Target, a DUF6966 domain-containing protein from Mycobacterium sp. 852002-51163_SCH5372311 (possibly one domain of it): MINAMQTDGTGRDRDVEVPPDLLSALNALIERLPAIDVGTGWTDGERWAARLTASRRRIARGDPYGVNDLLAAFGGMGSFSDLYLDDDLDGLRSRVAAIAYETARRLGIQA

Starting binder, a nanobody (VHH): QVQLQESGGGLVQAGGSLRLSCAASGNVFSVNDYGWYRQAPGKEREFVAAISRRGNATYADSVKGRFTISRDNAKNTVYLQMNSLKPEDTAVYYCASLSYGYWGQGTQVTVSS

Folding the sequences together gives this model.
């Protein structure tokens, strides 16, 4: 993968440090998502929890684009943003997005 | 594309209140989530509050109970009501679209003791 315009040279990426609040909010969201499937016959909660877990794993291992991978879930038709969530989870989803966007801005990664 | 313009900043005494506005242009306001952030001199920009397209709000711990985020879809505007202001709330406040990463230019809030 070539990213000459977004690296700081020598193969070393920008500081991939993410706020502890991002990981805490993301973990809380992932843990609660499967419960939305109870009694519905659908697996949307489980599938989105898995998708967000993949992004969290990239972030945890220092992948320079892990936050961008997370943000990709929040755009477009049929995205995670379109999933109906109760008010509490809907707010938590917005909190995750908000912290992730600021993190991406700080790291110089455009969503 | 979304263009965001903040307003309502100013100088206020500690304990006072201000209401910030964020006017969004474009025809996609109602399908976007929005957030407020702030950056004090010499510090990193930090999250303050977010509001979903359905009106559900979340807040940073430091402002919970004192600040209220709201939105008016008819006016394409997001608000931040800031009560019980403290000197540590002094910062440039930014509005952002959370779905597309657009940022406003910022408005200065200065809280004097």

Numbering is sequential along each chain, with no antibody scheme. The site is mostly helical, running from an acidic stretch around target D87 and D90, past R95, to a small nonpolar patch at A97 and A98 beside Y101. The nanobody's CDR2 faces the acidic end and R95, while CDR3 and framework residues cover A98 and the helix beyond it.

All structures and binding outcomes here are computational predictions based on modelled interfaces, and none is measured. Each design mutates the baseline, the best binder so far, and is compared with it.

## Design 1

T58V makes the nanobody less likely to bind, by the model. In CDR2, T58 rests against target R95, whereas the valine variant has no reliable placement. Valine is about the same size but lacks the hydroxyl, which suggests that a wholly nonpolar group suits this charged neighbour poorly. T58 stays.

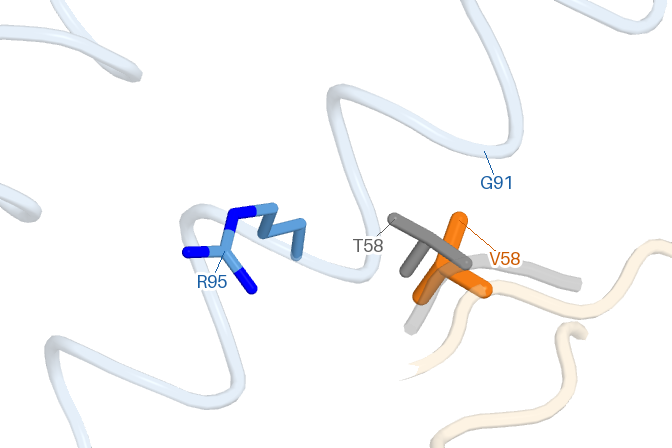
T58V near target G91 and R95, with the old side chain in gray, the new one in orange and target residues in blue. Here and below, any dashes link polar atoms that lie close in one sampled model; the text counts only contacts that most of the models share.

## Design 2

With S52W, predicted binding becomes much less likely. The small CDR2 serine hydrogen-bonds to target D90, and with tryptophan the model cannot settle on a complex. The large ring probably cannot fit so close to the helix while preserving that bond, and the baseline is unchanged.

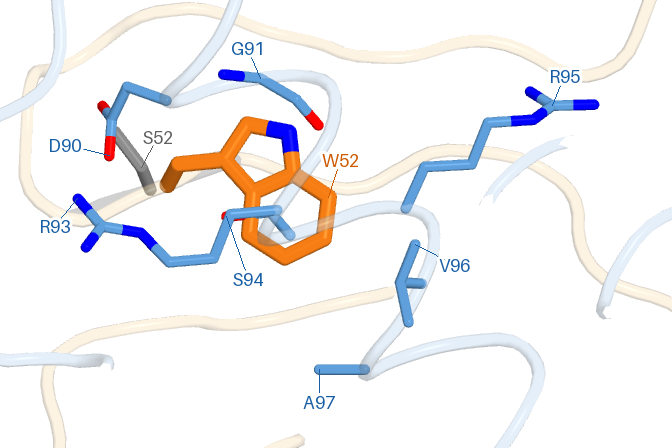
S52W laid onto the earlier pose, near target D90, G91, R93 and S94.

## Design 3

N56V+Y59R+Y100Q is far less likely to bind, by the model, and yields no dependable pose. In the baseline, binder N56 hydrogen-bonds to target D87 and D90, which a valine side chain cannot do. Binder Y59 and Y100 bond through their backbones, to target R95 and Y101 respectively. Losing the amide is a plausible cause, although no mutation is isolated. None is kept.

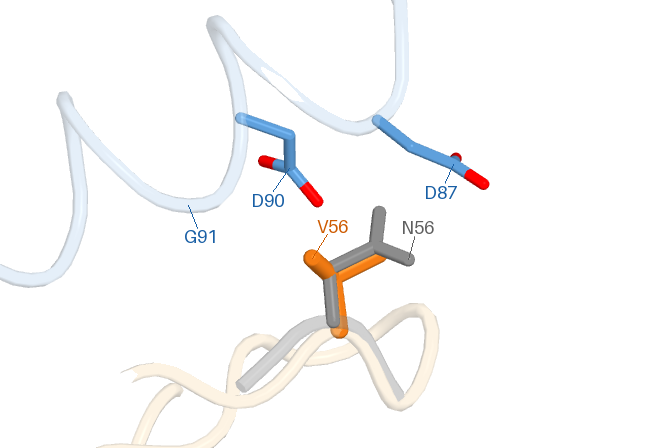
N56V beside target D87, D90 and G91.

## Design 4

R54V sharply lowers the modelled likelihood of binding. In CDR2, R54 forms a salt bridge with target D90, hydrogen-bonds to the L85 backbone and lies against Y84, despite the like charge of target R93 nearby. The valine variant cannot be placed with confidence. A short, branched side chain presumably cannot reach these partners, and nothing here compensates. Arginine remains.

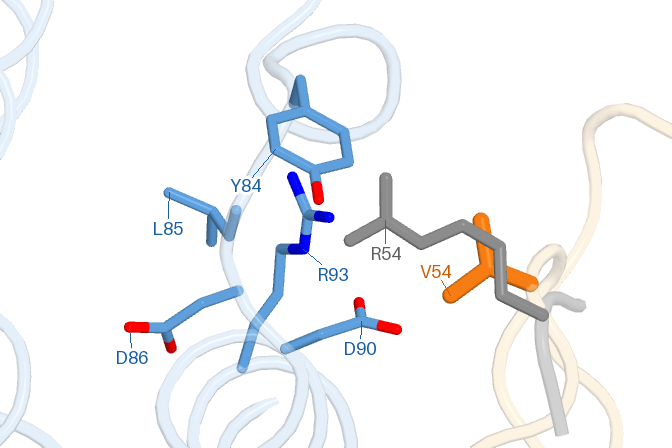
R54V with target Y84, L85, D86, D90 and R93.

## Design 5

The model rates R53S much less likely to bind. Binder R53 leans on target S81 and pairs with D82, while the serine variant has no well-defined pose. Serine lacks both reach and charge, and the starting interface may depend on this peripheral attachment. The mutation is dropped.

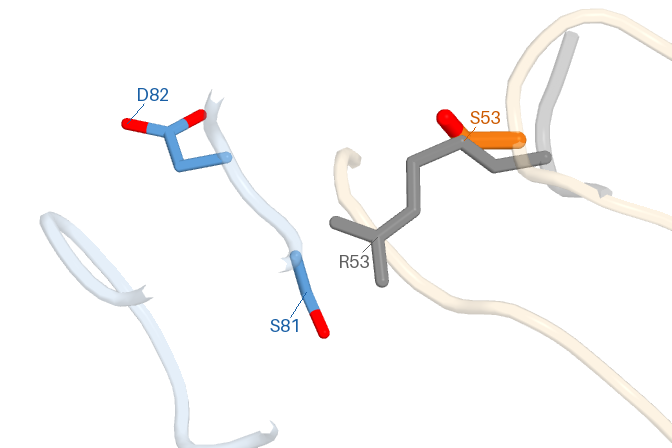
R53S near target S81 and D82.

## Design 6

Y59V leaves the predicted chance of binding about the same. Binder Y59 hydrogen-bonds to target R95 through its backbone, and V59 only grazes that residue. The aromatic ring therefore seems to add little that valine cannot supply. With no gain, the baseline keeps tyrosine.

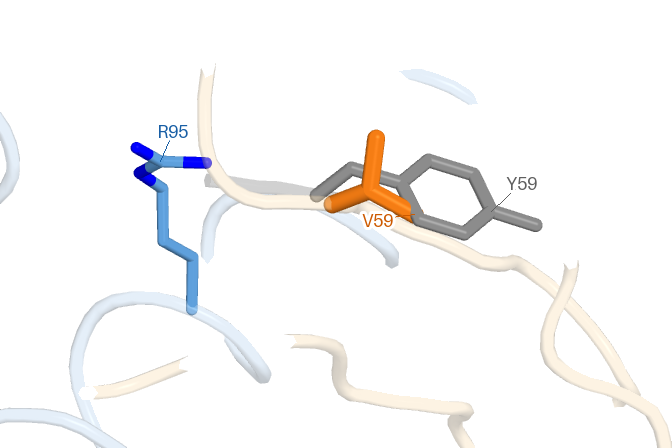
Y59V beside target R95.

## Design 7

R54Y+T58D is far more likely to bind, by the model. Where T58 simply rested against target R95, D58 forms a salt bridge with it and also contacts G91. Y54 gives up the arginine's network and only brushes target D90. Elsewhere, binder R53 loses its salt bridge to target D82, binder N56 loses its hydrogen bond to target D87, and binder K64 approaches the like-charged target R95.

The new charge pair is the likeliest explanation for a gain despite these losses, but neither mutation is tested alone. Both enter the baseline.

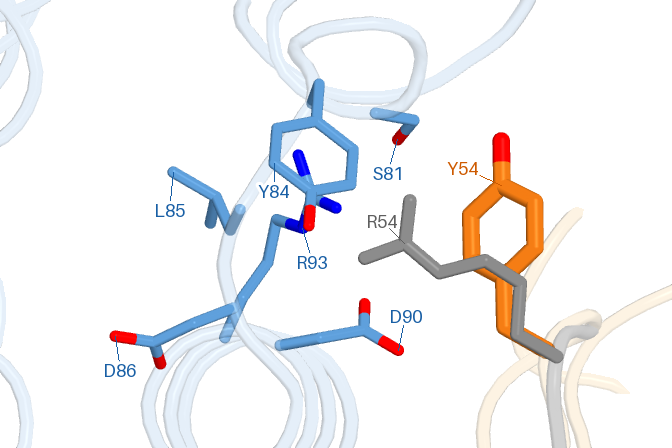
R54Y with target Y84, L85, D90 and R93.

## Design 8

L98I brings a large rise in the modelled likelihood of binding. In the baseline, this CDR3 leucine contacts target A98, whereas isoleucine fits against A97, A98 and Y101. Binder S99 also comes to rest on target Y101, and framework D61 gains a salt bridge with target R95. The two side chains have the same composition, so shape is the probable reason: branching nearer the backbone may suit the shallow alanine surface. I98 is carried forward.

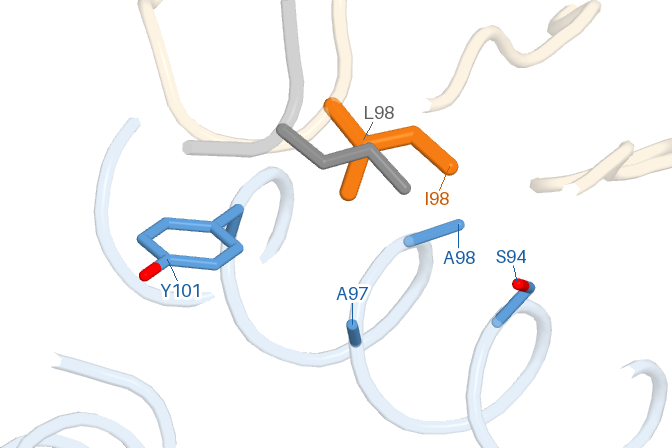
L98I against target S94, A97, A98 and Y101.

## Design 9

For D58Y+I98L, the model finds binding much less likely. The nanobody adopts a different pose. Binder position 58 leaves target G91, L92 and R95 for a surface that includes V16, P64, Y65 and I109, hydrogen-bonding to the backbone of L107 and G108. Binder position 98 moves from the alanine patch to target Y65. These new contacts evidently do not replace the salt bridge and the snug fit, and both mutations are discarded.

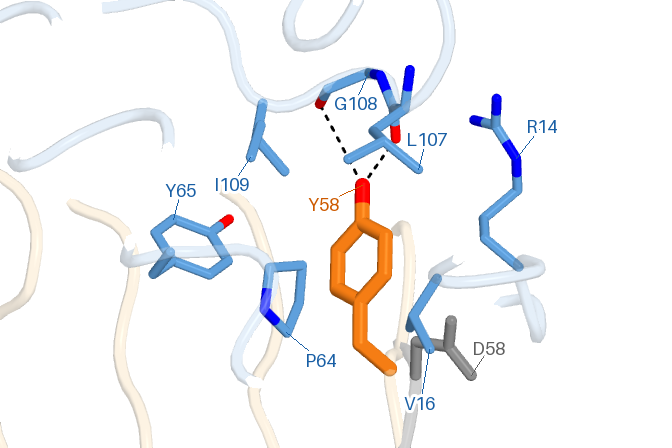
D58Y with the old binder laid onto the new pose, near target R14, V16, P64, Y65 and I109.

## Design 10

I51T+Y59F is less likely to bind, by the model. Binder position 51 makes only glancing contact with target S94 before and after, and F59 retains the backbone hydrogen bond to target R95. The contacts do not explain the decline, and the baseline stands.

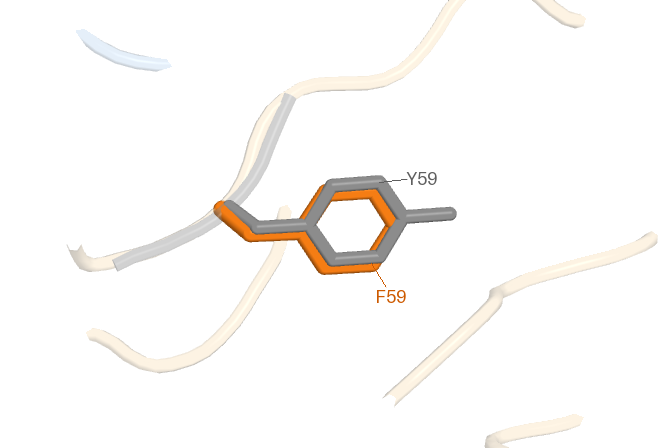
Y59F, with no target residue close enough to be drawn.

## Design 11

S52D+D58I greatly reduces the predicted chance of binding and leaves no trustworthy pose. Binder S52 had hydrogen-bonded to target D90, and an aspartate there would face a like charge. Isoleucine, meanwhile, cannot reproduce the salt bridge from binder D58 to target R95. Either could be responsible, and neither is retained.

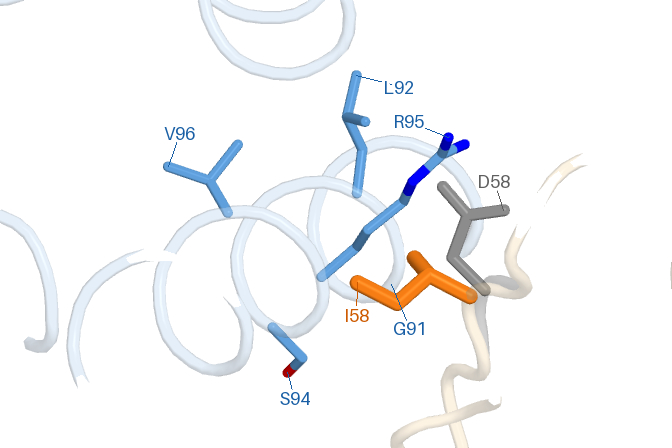
D58I laid onto the earlier pose, near target G91, L92, S94 and R95.

## Design 12

Y54L+D58L comes out far less likely to bind, by the model, with its placement unresolved. Binder Y54 had only slight contact with target D90, whereas binder D58 paired with target R95 and lay against G91 and L92. The lost carboxylate is thus the stronger suspect, though the effects are not separated. The baseline keeps Y54 and D58.

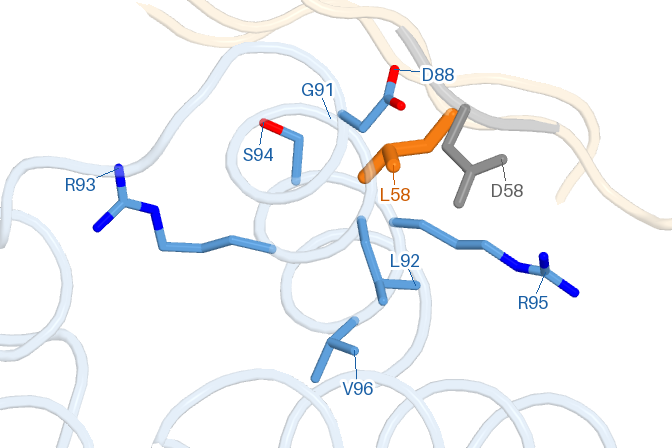
D58L laid onto the earlier pose, near target G91, L92, R93 and R95.

## Design 13

D58F makes modelled binding much less likely. The salt bridge with target R95 disappears, and the nanobody moves to another pose, with F58 against target V16, P64, Y65 and I109, much as Y58 was. As a single mutation, this shows that replacing the aspartate can be enough to displace the binder, probably through lost charge, added bulk or both. D58 stays.

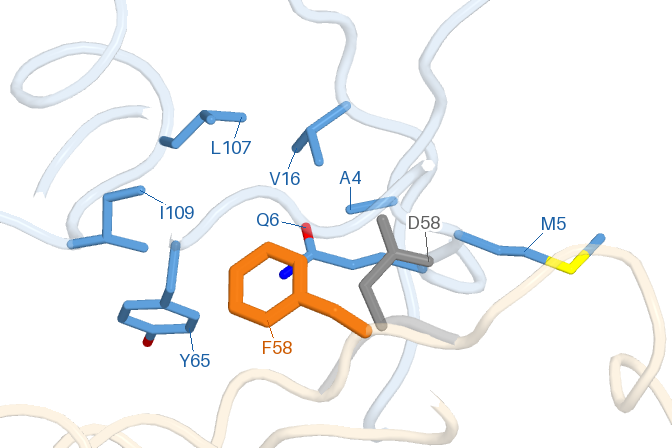
D58F with the old binder laid onto the new pose, near target V16, Y65, L107 and I109.

## Design 14

By the model, V31S+D58T+I98L is far less likely to bind. The pose shifts, leaving T58 just within reach of target G91 and without the R95 salt bridge. L98 keeps target A98 and Y101 but misses A97. In CDR1, S31 skims target G75, where valine had no stable contact.

Binder R53 picks up target S81 and the G75 backbone, and binder R45 meets target R105. However, framework F47 loses target R95 and I99, and framework E44 loses target R106. The nanobody appears to trade central contacts for peripheral ones, and the baseline is retained.

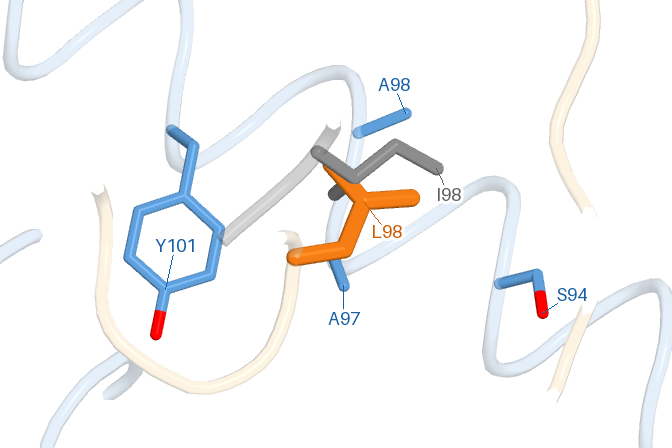
I98L beside target S94, A97, A98 and Y101.

## Design 15

R53K+Y54R+Y100L is more likely to bind, by the model. Where Y54 only brushed target D90, the restored arginine forms salt bridges with D87 and D90, hydrogen-bonds to the L85 backbone and rests on Y84, though it is again near target R93. Binder N56 also regains its hydrogen bond to target D87.

Binder R53 had only faint contact with target S81 and D82, and K53 has no lasting contact. Neither tyrosine nor leucine at binder position 100 engages the target steadily. The contacts point to R54 as the source of the gain, without isolating it, and all three mutations join the baseline.

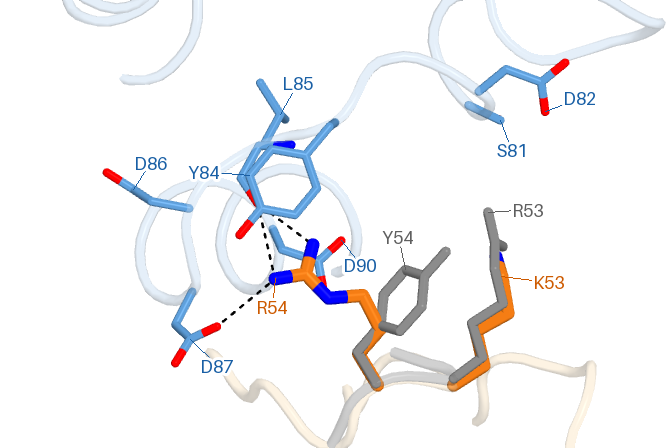
Y54R and R53K near target S81, D82, Y84, L85, D87 and D90.

## Design 16

With D58S+I98L, the predicted likelihood of binding falls steeply. S58 still touches target G91 and R95 but loses L92 and the salt bridge. L98 again misses target A97, and binder S99 no longer rests on target Y101. A small polar residue at 58 and leucine at 98 thus preserve some contacts but seem to supply neither the charge nor the fit. Both are discarded.

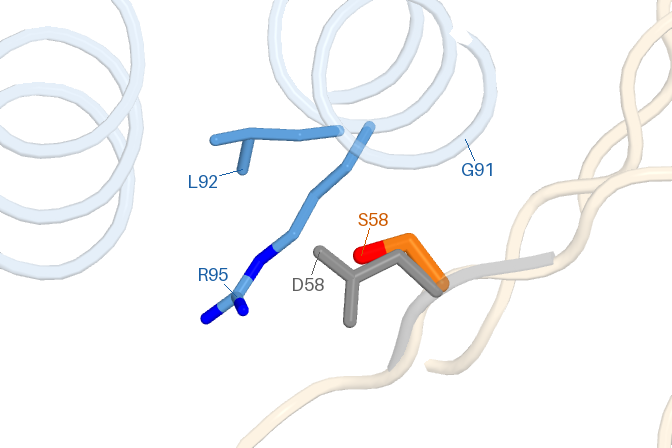
D58S beside target G91, L92 and R95.

## The final design

The best binder is design 15: QVQLQESGGGLVQAGGSLRLSCAASGNVFSVNDYGWYRQAPGKEREFVAAISKRGNADYADSVKGRFTISRDNAKNTVYLQMNSLKPEDTAVYYCASISLGYWGQGTQVTVSS

It differs from the start by R53K+T58D+L98I+Y100L, position 54 having returned to arginine. By the model, it is far more likely to bind than the starting nanobody, and its interface is predicted with confidence.

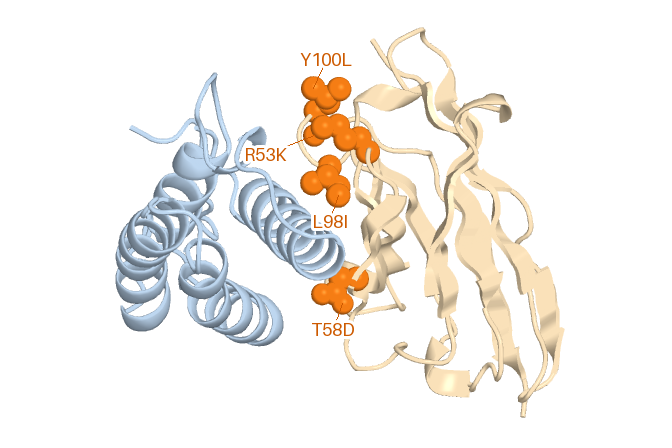
The whole final complex, with the target in pale blue, the binder in pale orange and side chains that differ from the start as orange spheres.

## What the target wants

The predictions favor matched charges across CDR2. Aspartate at binder position 58 pairs with target R95, supported by framework D61, and every design that replaces it fares much worse. Facing target D87 and D90, the preferred arrangement is arginine at binder position 54 with the small hydrogen-bond donors S52 and N56. Tyrosine at 54 is tolerated alongside D58.

Farther along the helix, the predictions favor isoleucine over leucine at binder position 98, against target A97, A98 and Y101. Framework Y37, F47 and W103 add aromatic packing, and binder D33 hydrogen-bonds to target S94, although these positions are untested. Binder positions 53 and 100 make no steady contact in the final complex, but serine at 53 is costly in the starting design.

The model disfavors designs with neutral residues at binder position 58, whether nonpolar, aromatic or polar, and those with short or aliphatic replacements at 54 and 56. Bulk or negative charge at 52 also appears best avoided, though the evidence for 56 and for an acidic 52 comes only from combined mutations.